Side-chain choices in a minibinder for an Arc family DNA-binding protein

The target, an Arc family DNA-binding protein: MPEKTEAQKRAQKAYMEKFARVELRMTQEKRNAVQAHAEAHSESVNGFINRAIEETMERDNAAPGASEGQTEGK

The starting minibinder, 78 residues long: SLPGMRVVVPPEPDPDGYSRIFLELPKDAPASPERLRAYRAALEVMRRLARLGGEGTEVRPSPRFWRLLAAAERAERQ

Predicted complex (target, then binder):
């Protein structure tokens, strides 16, 4: 398994800072905790984050009484 | 799904021992009410994830992300 060269690492960072991005940086131990939380909801981390964003948007948009009659607040 | 925004979750840590999760936007994402709400929701979720991950977890929006968000908020308030 080849490591990225140092030049590649530097170029990647410069490129990423040109784009509109949000980075969440964590230690591996904290990453494992987030993974465990997502797995408790039967999801990948990617799936959990996407669902959380969608639910947040829907909560902000929905008037009371527009839901599907359930609270998926987990 | 999410308008103009992608979630990238690398499965392995970087060589420096940290793991990173990214939200990526197009270079020239046009402002819209849907995108403003999506950007706000995404930031809120990333902040909640940082709290779930505990100490040592940091949310770092790029300067361009902040500019896009601020511009969209100013336009909405007019």
């Amino acid at each position: 398994m080849p490591e990225k060269t140092e030049a590649q690492k530097r170029a990647q960072k410069a490129y990423m800072e040109k784009f509109a991005r949000v980075e969440l940086r964590m230690t591996q131990e904290k990453r494992n905790a987030v993974q465990a939380h997502a797995e408790a909801h039967s999801e990948s981390v990617n799936g959990f984050i996407n669902r959380a964003i969608e639910e947040t948007m829907e909560r902000d948009n929905a008037a009371p009484g527009a839901s599907e009659g359930q609270t998926e607040g987990k | 799904s999410l308008p103009g925004m992608r979630v990238v979750v690398p499965p392995e840590p970087d060589p420096d021992g940290y793991s990173r999760i990214f939200l990526e936007l197009p270079k020239d994402a046009p402002a819209s009410p849907e995108r403003l709400r999506a950007y706000r929701a995404a930031l809120e979720v990333m902040r909640r994830l940082a709290r779930l991950g505990g100490e040592g977890t940091e949310v770092r929006p790029s300067p361009r992300f902040w500019r896009l968000l601020a511009a969209a908020e100013r336009a909405e308030r007019q």

The site combines a target strand, Phe19 to Met26, with neighbouring helices. The binder's second and third strands pair with the target strand, one on each side. Its first helix lies against target Val22, Leu24, Ile53 and Met57, and its first strand meets target Asn46 and Ile49. All structures and binding effects here are predicted rather than measured, and may be mistaken.

Each mutant is made from, and compared with, the incumbent, meaning the best design so far. Mutations always refer to the binder.

We begin with p.Leu25Phe, in the second strand, where the leucine rests on target Ala20 and shares a backbone hydrogen bond with it. The mutation is predicted to be helpful, and the mutant becomes the incumbent. Phe25 keeps only the backbone bond, while binder Met5 and Leu23 now reach target Ile53. The benefit may come from repacking, since the ring's own contacts do not explain it.

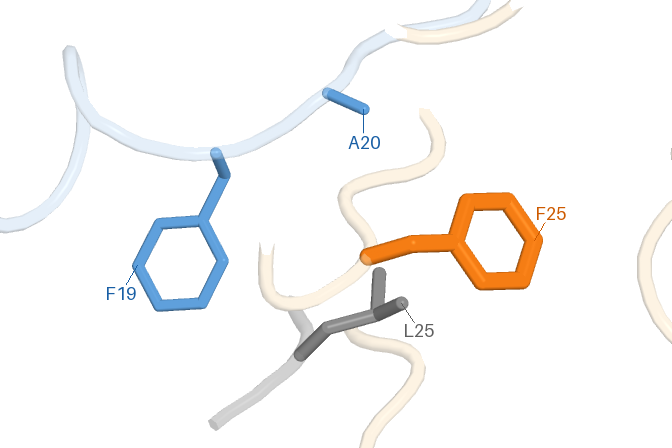
The p.Leu25Phe site, with the old side chain in gray, the new one in orange, and target Phe19 and Ala20 in blue. Here and below, any dashes link polar atoms that lie close in one sampled model; some don't hold up in repeat predictions, and the text doesn't count them.

In p.Val7Leu/p.Phe65Asp, the original valine touches target Asn46 and Ile49, and the phenylalanine, in the second helix, touches target Val22. This mutant is predicted to bind far worse. Leu7 adds target Asn50, while Asp65 leaves Val22 for target Ala20 and the backbone of Arg21. A charge on this nonpolar patch is probably costly, though either mutation could contribute.

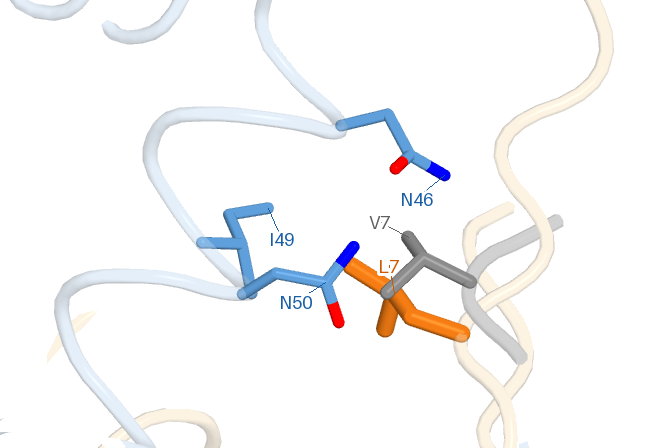
Mutation p.Val7Leu beside target Asn46, Ile49 and Asn50.

The pair p.Arg6Val/p.Leu52Ile changes a first-strand arginine with no lasting target contact and a first-helix leucine whose backbone bonds to target Lys30. It is predicted to be neutral and is not kept. Val6 also stays clear of the target, and Ile52 retains the bond, which needs no particular side chain.

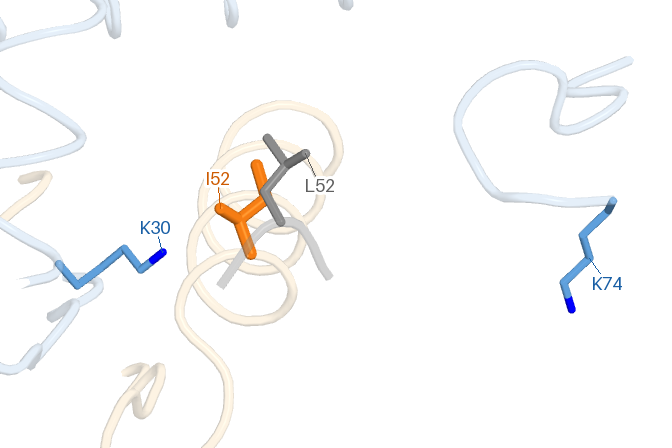
Mutation p.Leu52Ile with target Lys30 and Lys74.

Next, p.Phe65Asp alone replaces the ring lying on target Val22. The predicted effect is negative. Asp65 again sits by target Ala20 instead, suggesting that nonpolar cover for Val22 matters. The penalty is smaller than with p.Val7Leu included, so Leu7 probably did additional harm in that pair.

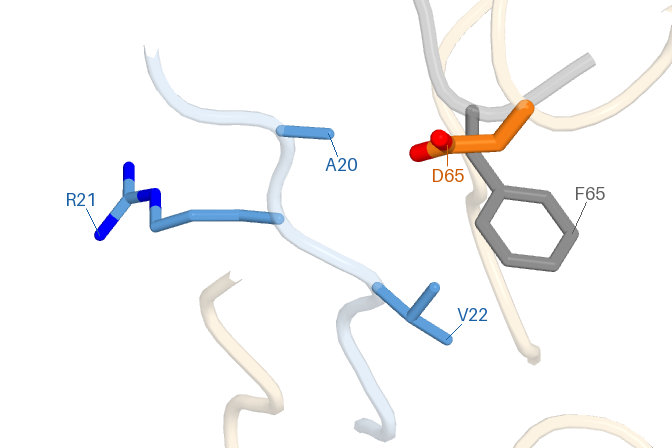
Mutation p.Phe65Asp near target Ala20, Arg21 and Val22.

Mutation p.Glu55Lys reverses the charge of a loop residue that only grazes target Thr27. It is predicted to be harmless, and the incumbent stays. Lys55 finds no stable partner on the target, which may be why its charge matters little.

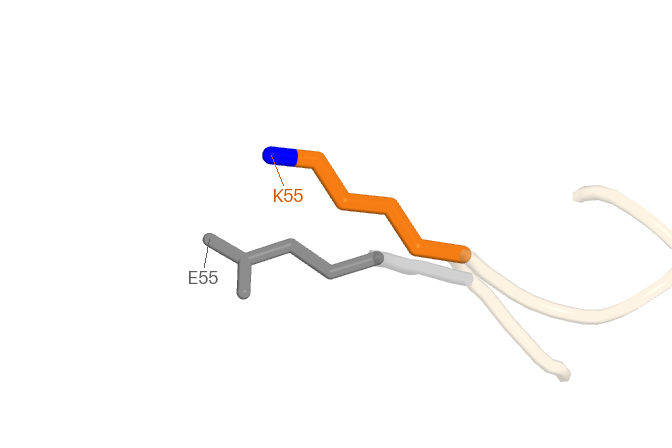
Mutation p.Glu55Lys, with no target residue near enough to draw.

With p.Val9Tyr, a large ring replaces a loop valine lying against target Val45 and Asn46. Affinity is expected to stay about the same, so valine remains. Tyr9 touches target Arg31 and Val45 and hydrogen-bonds to Gln35, but leaves Asn46. An exposed hydrogen bond may gain little because it replaces bonds to water.

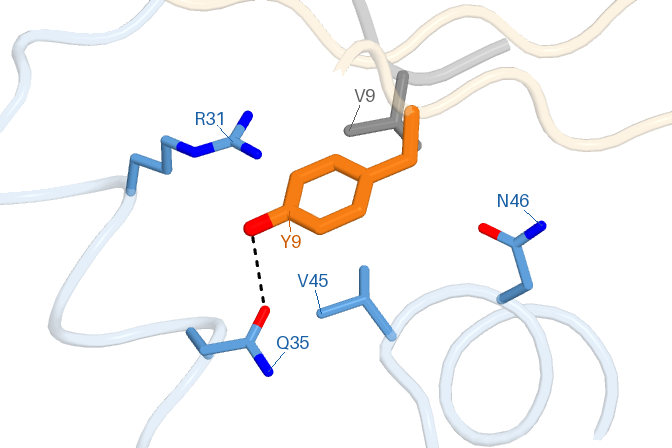
Mutation p.Val9Tyr among target Arg31, Gln35, Val45 and Asn46.

At the end of the first helix, p.Gly53Leu replaces a glycine that scarcely reaches target Lys30. It is expected to enhance affinity and is carried forward. Leu53 lies against target Lys30 and Val34, and its backbone bonds to Lys30. It likely fills vacant nonpolar space, and may also steady the helix, since leucine favors that conformation more than glycine does.

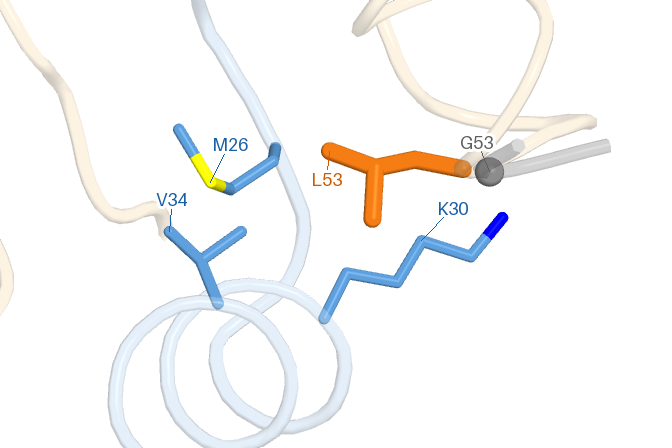
Mutation p.Gly53Leu with target Met26, Lys30 and Val34.

In the same helix, p.Glu44Arg alters a glutamate that touches target Thr56 and sits near the negative charges of target Asp60 and Glu68. The predicted effect is neutral, and Glu44 stays. Arg44 forms a salt bridge with Asp60 but gives up Thr56, perhaps an even trade.

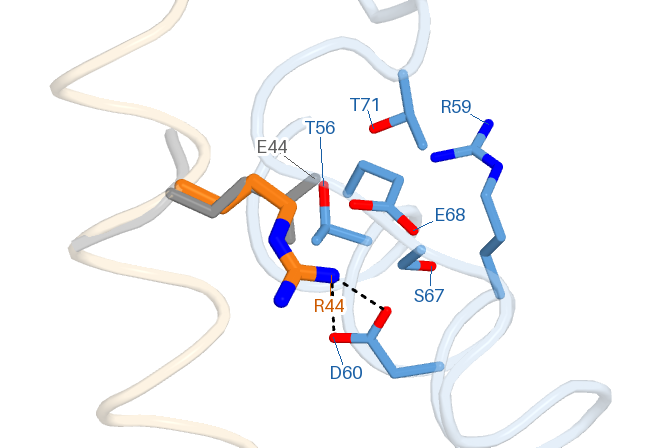
Mutation p.Glu44Arg with target residues including Thr56, Arg59, Asp60 and Glu68.

Now take p.Leu43Ala/p.Arg60Lys. The helical leucine contacts target Val22, and the third-strand arginine makes both a backbone bond and a salt bridge with target Glu23. The mutant is predicted to bind about as well and is set aside. The leucine's contact and the salt bridge vanish while strand pairing survives, so both seem dispensable.

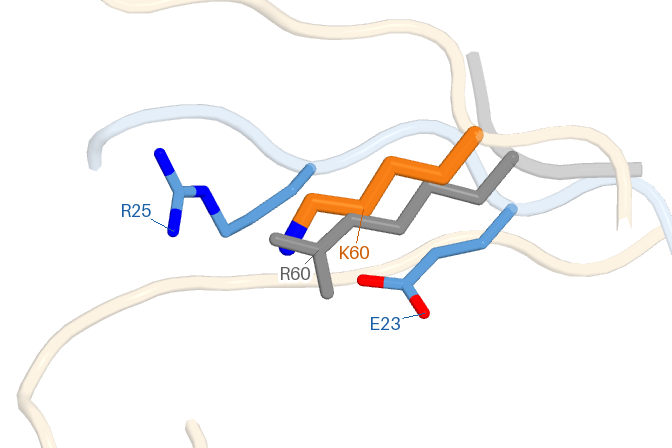
Mutation p.Arg60Lys beside target Glu23 and Arg25.

In p.Ala41Phe/p.Gly54Gln, the first-helix alanine faces target Thr56 and the loop glycine brushes target Lys30. The combination is predicted to be strongly deleterious. Phe41 touches target Ile53, Thr56 and Met57, and Gln54 remains marginal, but binder Leu2 loses target Ile53 and Glu54. The ring may crowd out its neighbour, or the loop may need glycine's flexibility.

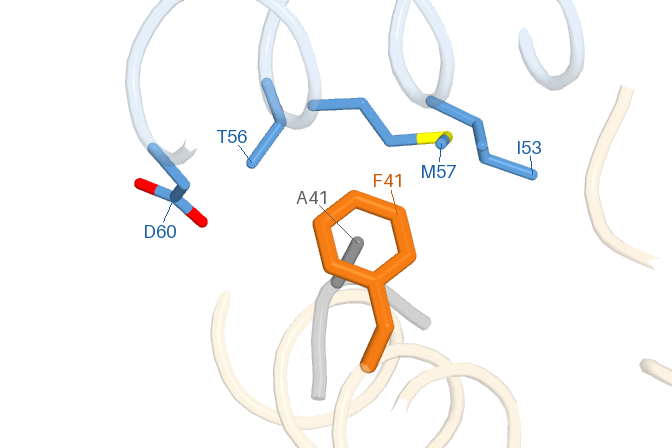
Mutation p.Ala41Phe against target Ile53, Thr56, Met57 and Asp60.

Mutation p.Val7Lys revisits the valine that contacts target Ile49 and Asn46 and bonds to the latter through its backbone. It is expected to reduce affinity sharply. Lys7 touches target Asn46 and Asn50 but loses both Ile49 and the hydrogen bond. Taken with the leucine variant, this suggests a place suited to a compact, beta-branched, nonpolar residue.

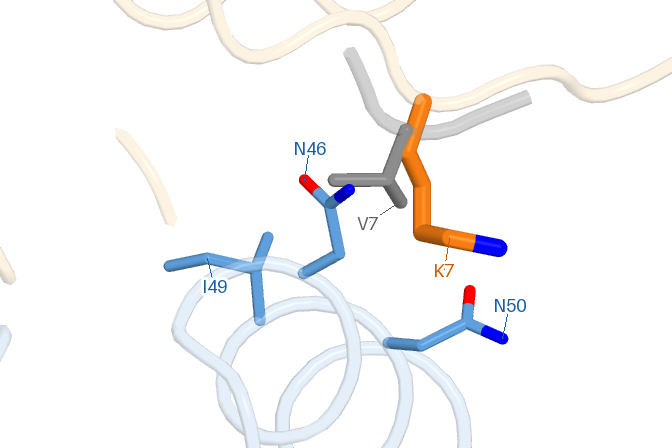
Mutation p.Val7Lys with target Asn46, Ile49 and Asn50.

At the entry to the third strand, p.Thr57Ile/p.Glu58Trp changes a threonine touching target Leu24 and a glutamate paired by its backbone with target Arg25. The mutant is predicted to bind worse. Ile57 adds target Met26 and Lys30, and Trp58 leans on Arg25, while binder Arg60 loses its packing and salt bridge with target Glu23. Losing that bridge was tolerated earlier, so strain from the added bulk is a likelier cause.

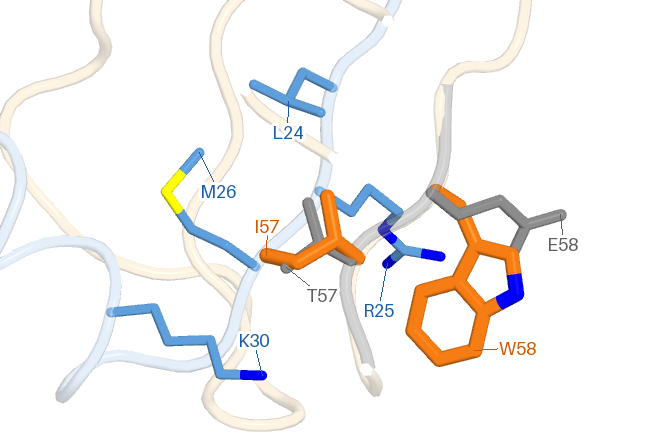
Mutations p.Thr57Ile/p.Glu58Trp, with the old binder overlaid on the new pose, beside target Leu24, Arg25, Met26 and Lys30.

The pair p.Met5Lys/p.Phe22Leu replaces a loop methionine on target Ile53 and a second-strand ring on target Arg21 and Glu23. It is predicted to be harmless, leaving the incumbent in place. Lys5 hydrogen-bonds to target Asn50, Leu22 keeps Glu23, and binder Leu2 comes off the target helix. New polar contacts may offset the lost packing.

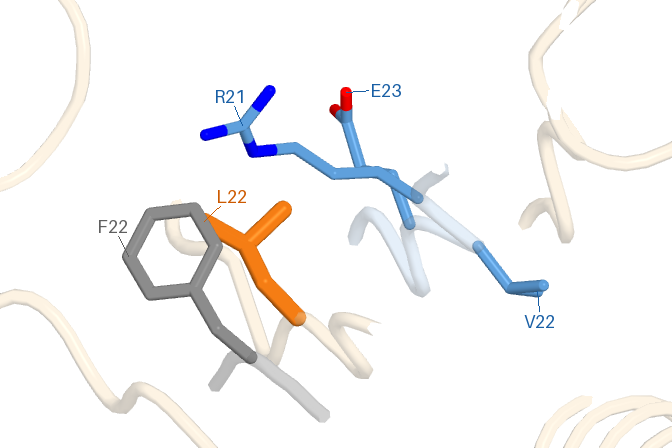
Mutation p.Phe22Leu alongside target Arg21, Val22 and Glu23.

In p.Gly17Thr/p.Phe65Leu, the loop glycine lightly meets target Gln28, and the phenylalanine now covers target Ala20 and Val22. The predicted effect is strongly negative. Leu65 keeps both partners, whereas Thr17 has none and binder Tyr18 loses target Thr27. Threonine may distort the loop, or leucine may fill the ring's space poorly; the two cannot be separated here.

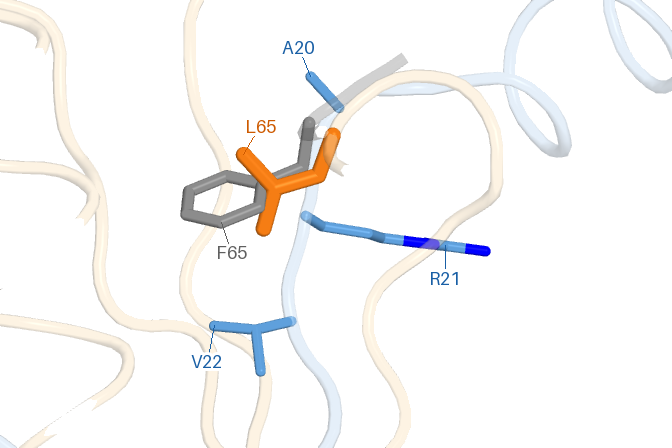
Mutation p.Phe65Leu near target Ala20, Arg21 and Val22.

Two positive charges go in p.Arg6Asn/p.Arg64Ala. Binder Arg6 has no regular partner, and Arg64, in the second helix, lies on target Phe19 and Ala20. The pair is predicted to be beneficial, and both mutations join the incumbent. Asn6 just grazes Phe19 and Ala64 keeps Ala20, while binder Pro26 and Lys27 settle onto Phe19 and Lys27 bonds to the backbone of target Glu17. Shortening residue 64 may make room for them, though neither mutation is tested alone.

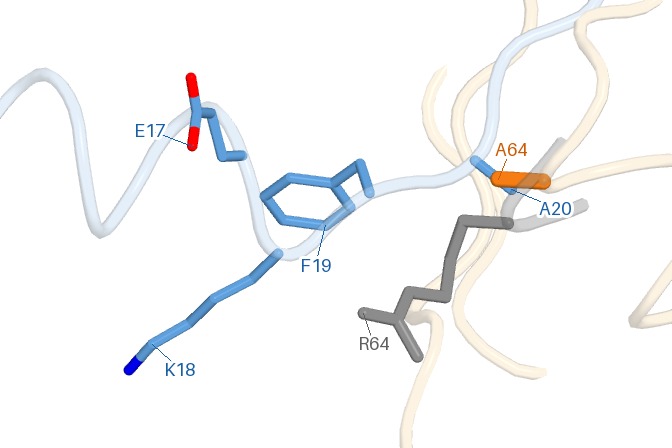
Mutation p.Arg64Ala with target Glu17, Lys18, Phe19 and Ala20.

Back in the first helix, p.Ala38Leu/p.Val45Glu alters an alanine on target Met57 and a valine on target Ala52 and Ile53. This mutant is predicted to bind better and takes over as incumbent. Both positions keep their partners, Glu45 adds a hydrogen bond to target Thr56, and binder Ala41 and Ala42 gain Met57 and Ile53, respectively. The helix seems to seat more snugly, with credit belonging to the pair.

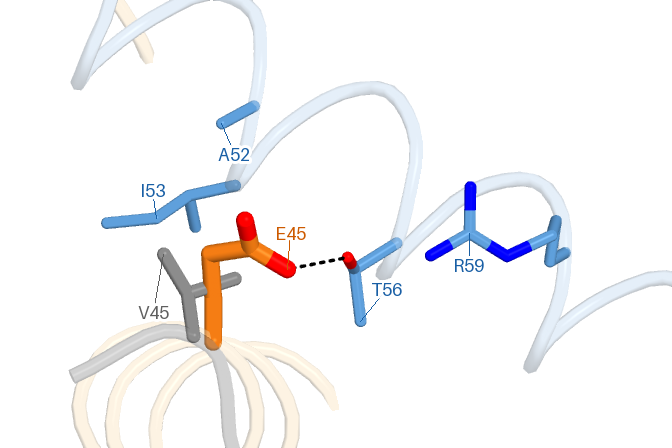
Mutation p.Val45Glu among target Ala52, Ile53, Thr56 and Arg59.

Mutation p.Tyr18Glu replaces a loop tyrosine spread across target Arg25, Met26 and Thr27. It is predicted to be harmful. Glu18 forms a salt bridge with Arg25, but the ring's packing is gone and binder Glu58 loses its own bridge to that arginine. The mutant apparently gives up a broad contact merely to exchange one ion pair for another.

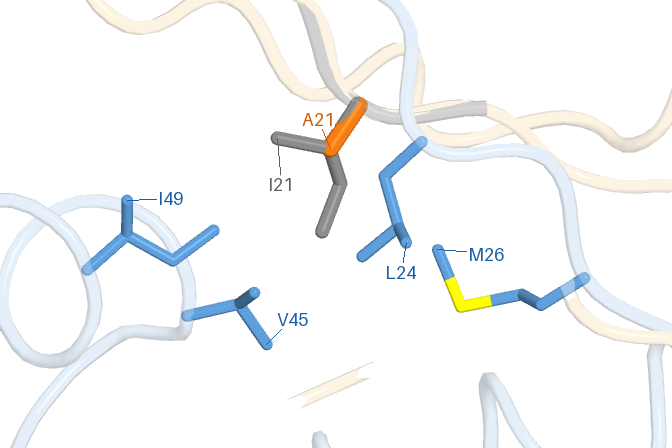
Mutation p.Ile21Ala with target Leu24, Met26, Val45 and Ile49.

Just before that mutant in the series, and made from the same incumbent, comes p.Leu2Ser/p.Ile21Ala. The loop leucine rests on target Ile53, Glu54 and Met57, and the second-strand isoleucine touches target Met26 while pairing with Leu24. A large reduction in affinity is expected. Ser2 makes no lasting contact, and Ala21 keeps only the backbone bond. Lost nonpolar packing is the likely cause; the earlier tolerance for losing Leu2's contacts points toward position 21, without proving it.

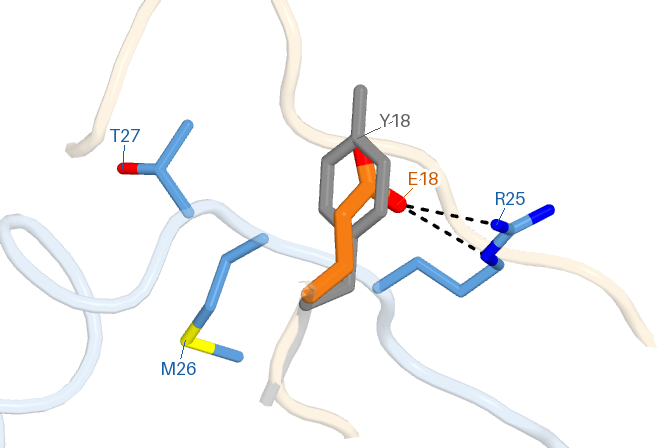
Mutation p.Tyr18Glu beside target Arg25, Met26 and Thr27.

The best design overall carries p.Arg6Asn/p.Leu25Phe/p.Ala38Leu/p.Val45Glu/p.Gly53Leu/p.Arg64Ala and is predicted to bind far better than the start, with a confidently modelled interface. Its sequence is: SLPGMNVVVPPEPDPDGYSRIFLEFPKDAPASPERLRLYRAALEEMRRLARLLGEGTEVRPSPAFWRLLAAAERAERQ

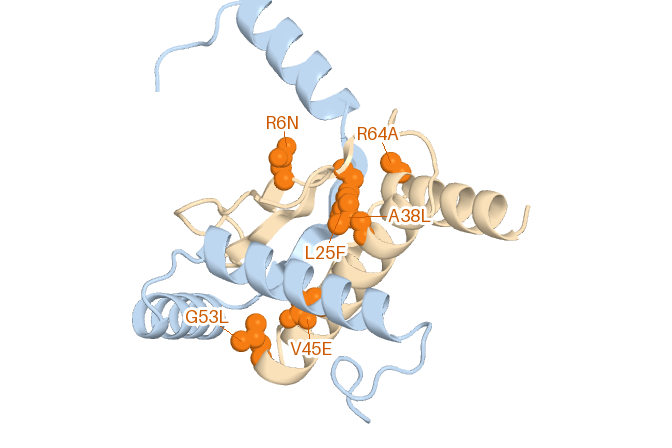
The final complex, with the target in pale blue, the binder in pale orange, and side chains that differ from the start as orange spheres.

The predictions favor a binder that pairs with both edges of the target strand and surrounds it with well-fitted nonpolar side chains. These include compact Val7 on target Ile49, aromatic Tyr18 across target Arg25 to Thr27, Phe65 on target Val22, Leu53 on target Lys30 and Val34, and probably Ile21 on target Met26. They also favor binder Phe25, Leu38 together with a hydrogen-bonding Glu45, and a small Ala64 together with Asn6.

They disfavor lysine at binder position 7 and acidic residues at 18 and 65. Paired mutations also counsel caution about adding bulk at 41, 57 and 58, or replacing the loop glycines at 17 and 54. Charge reversals at 44 and 55 offer no predicted gain, and a new salt bridge appears a poor substitute for good packing.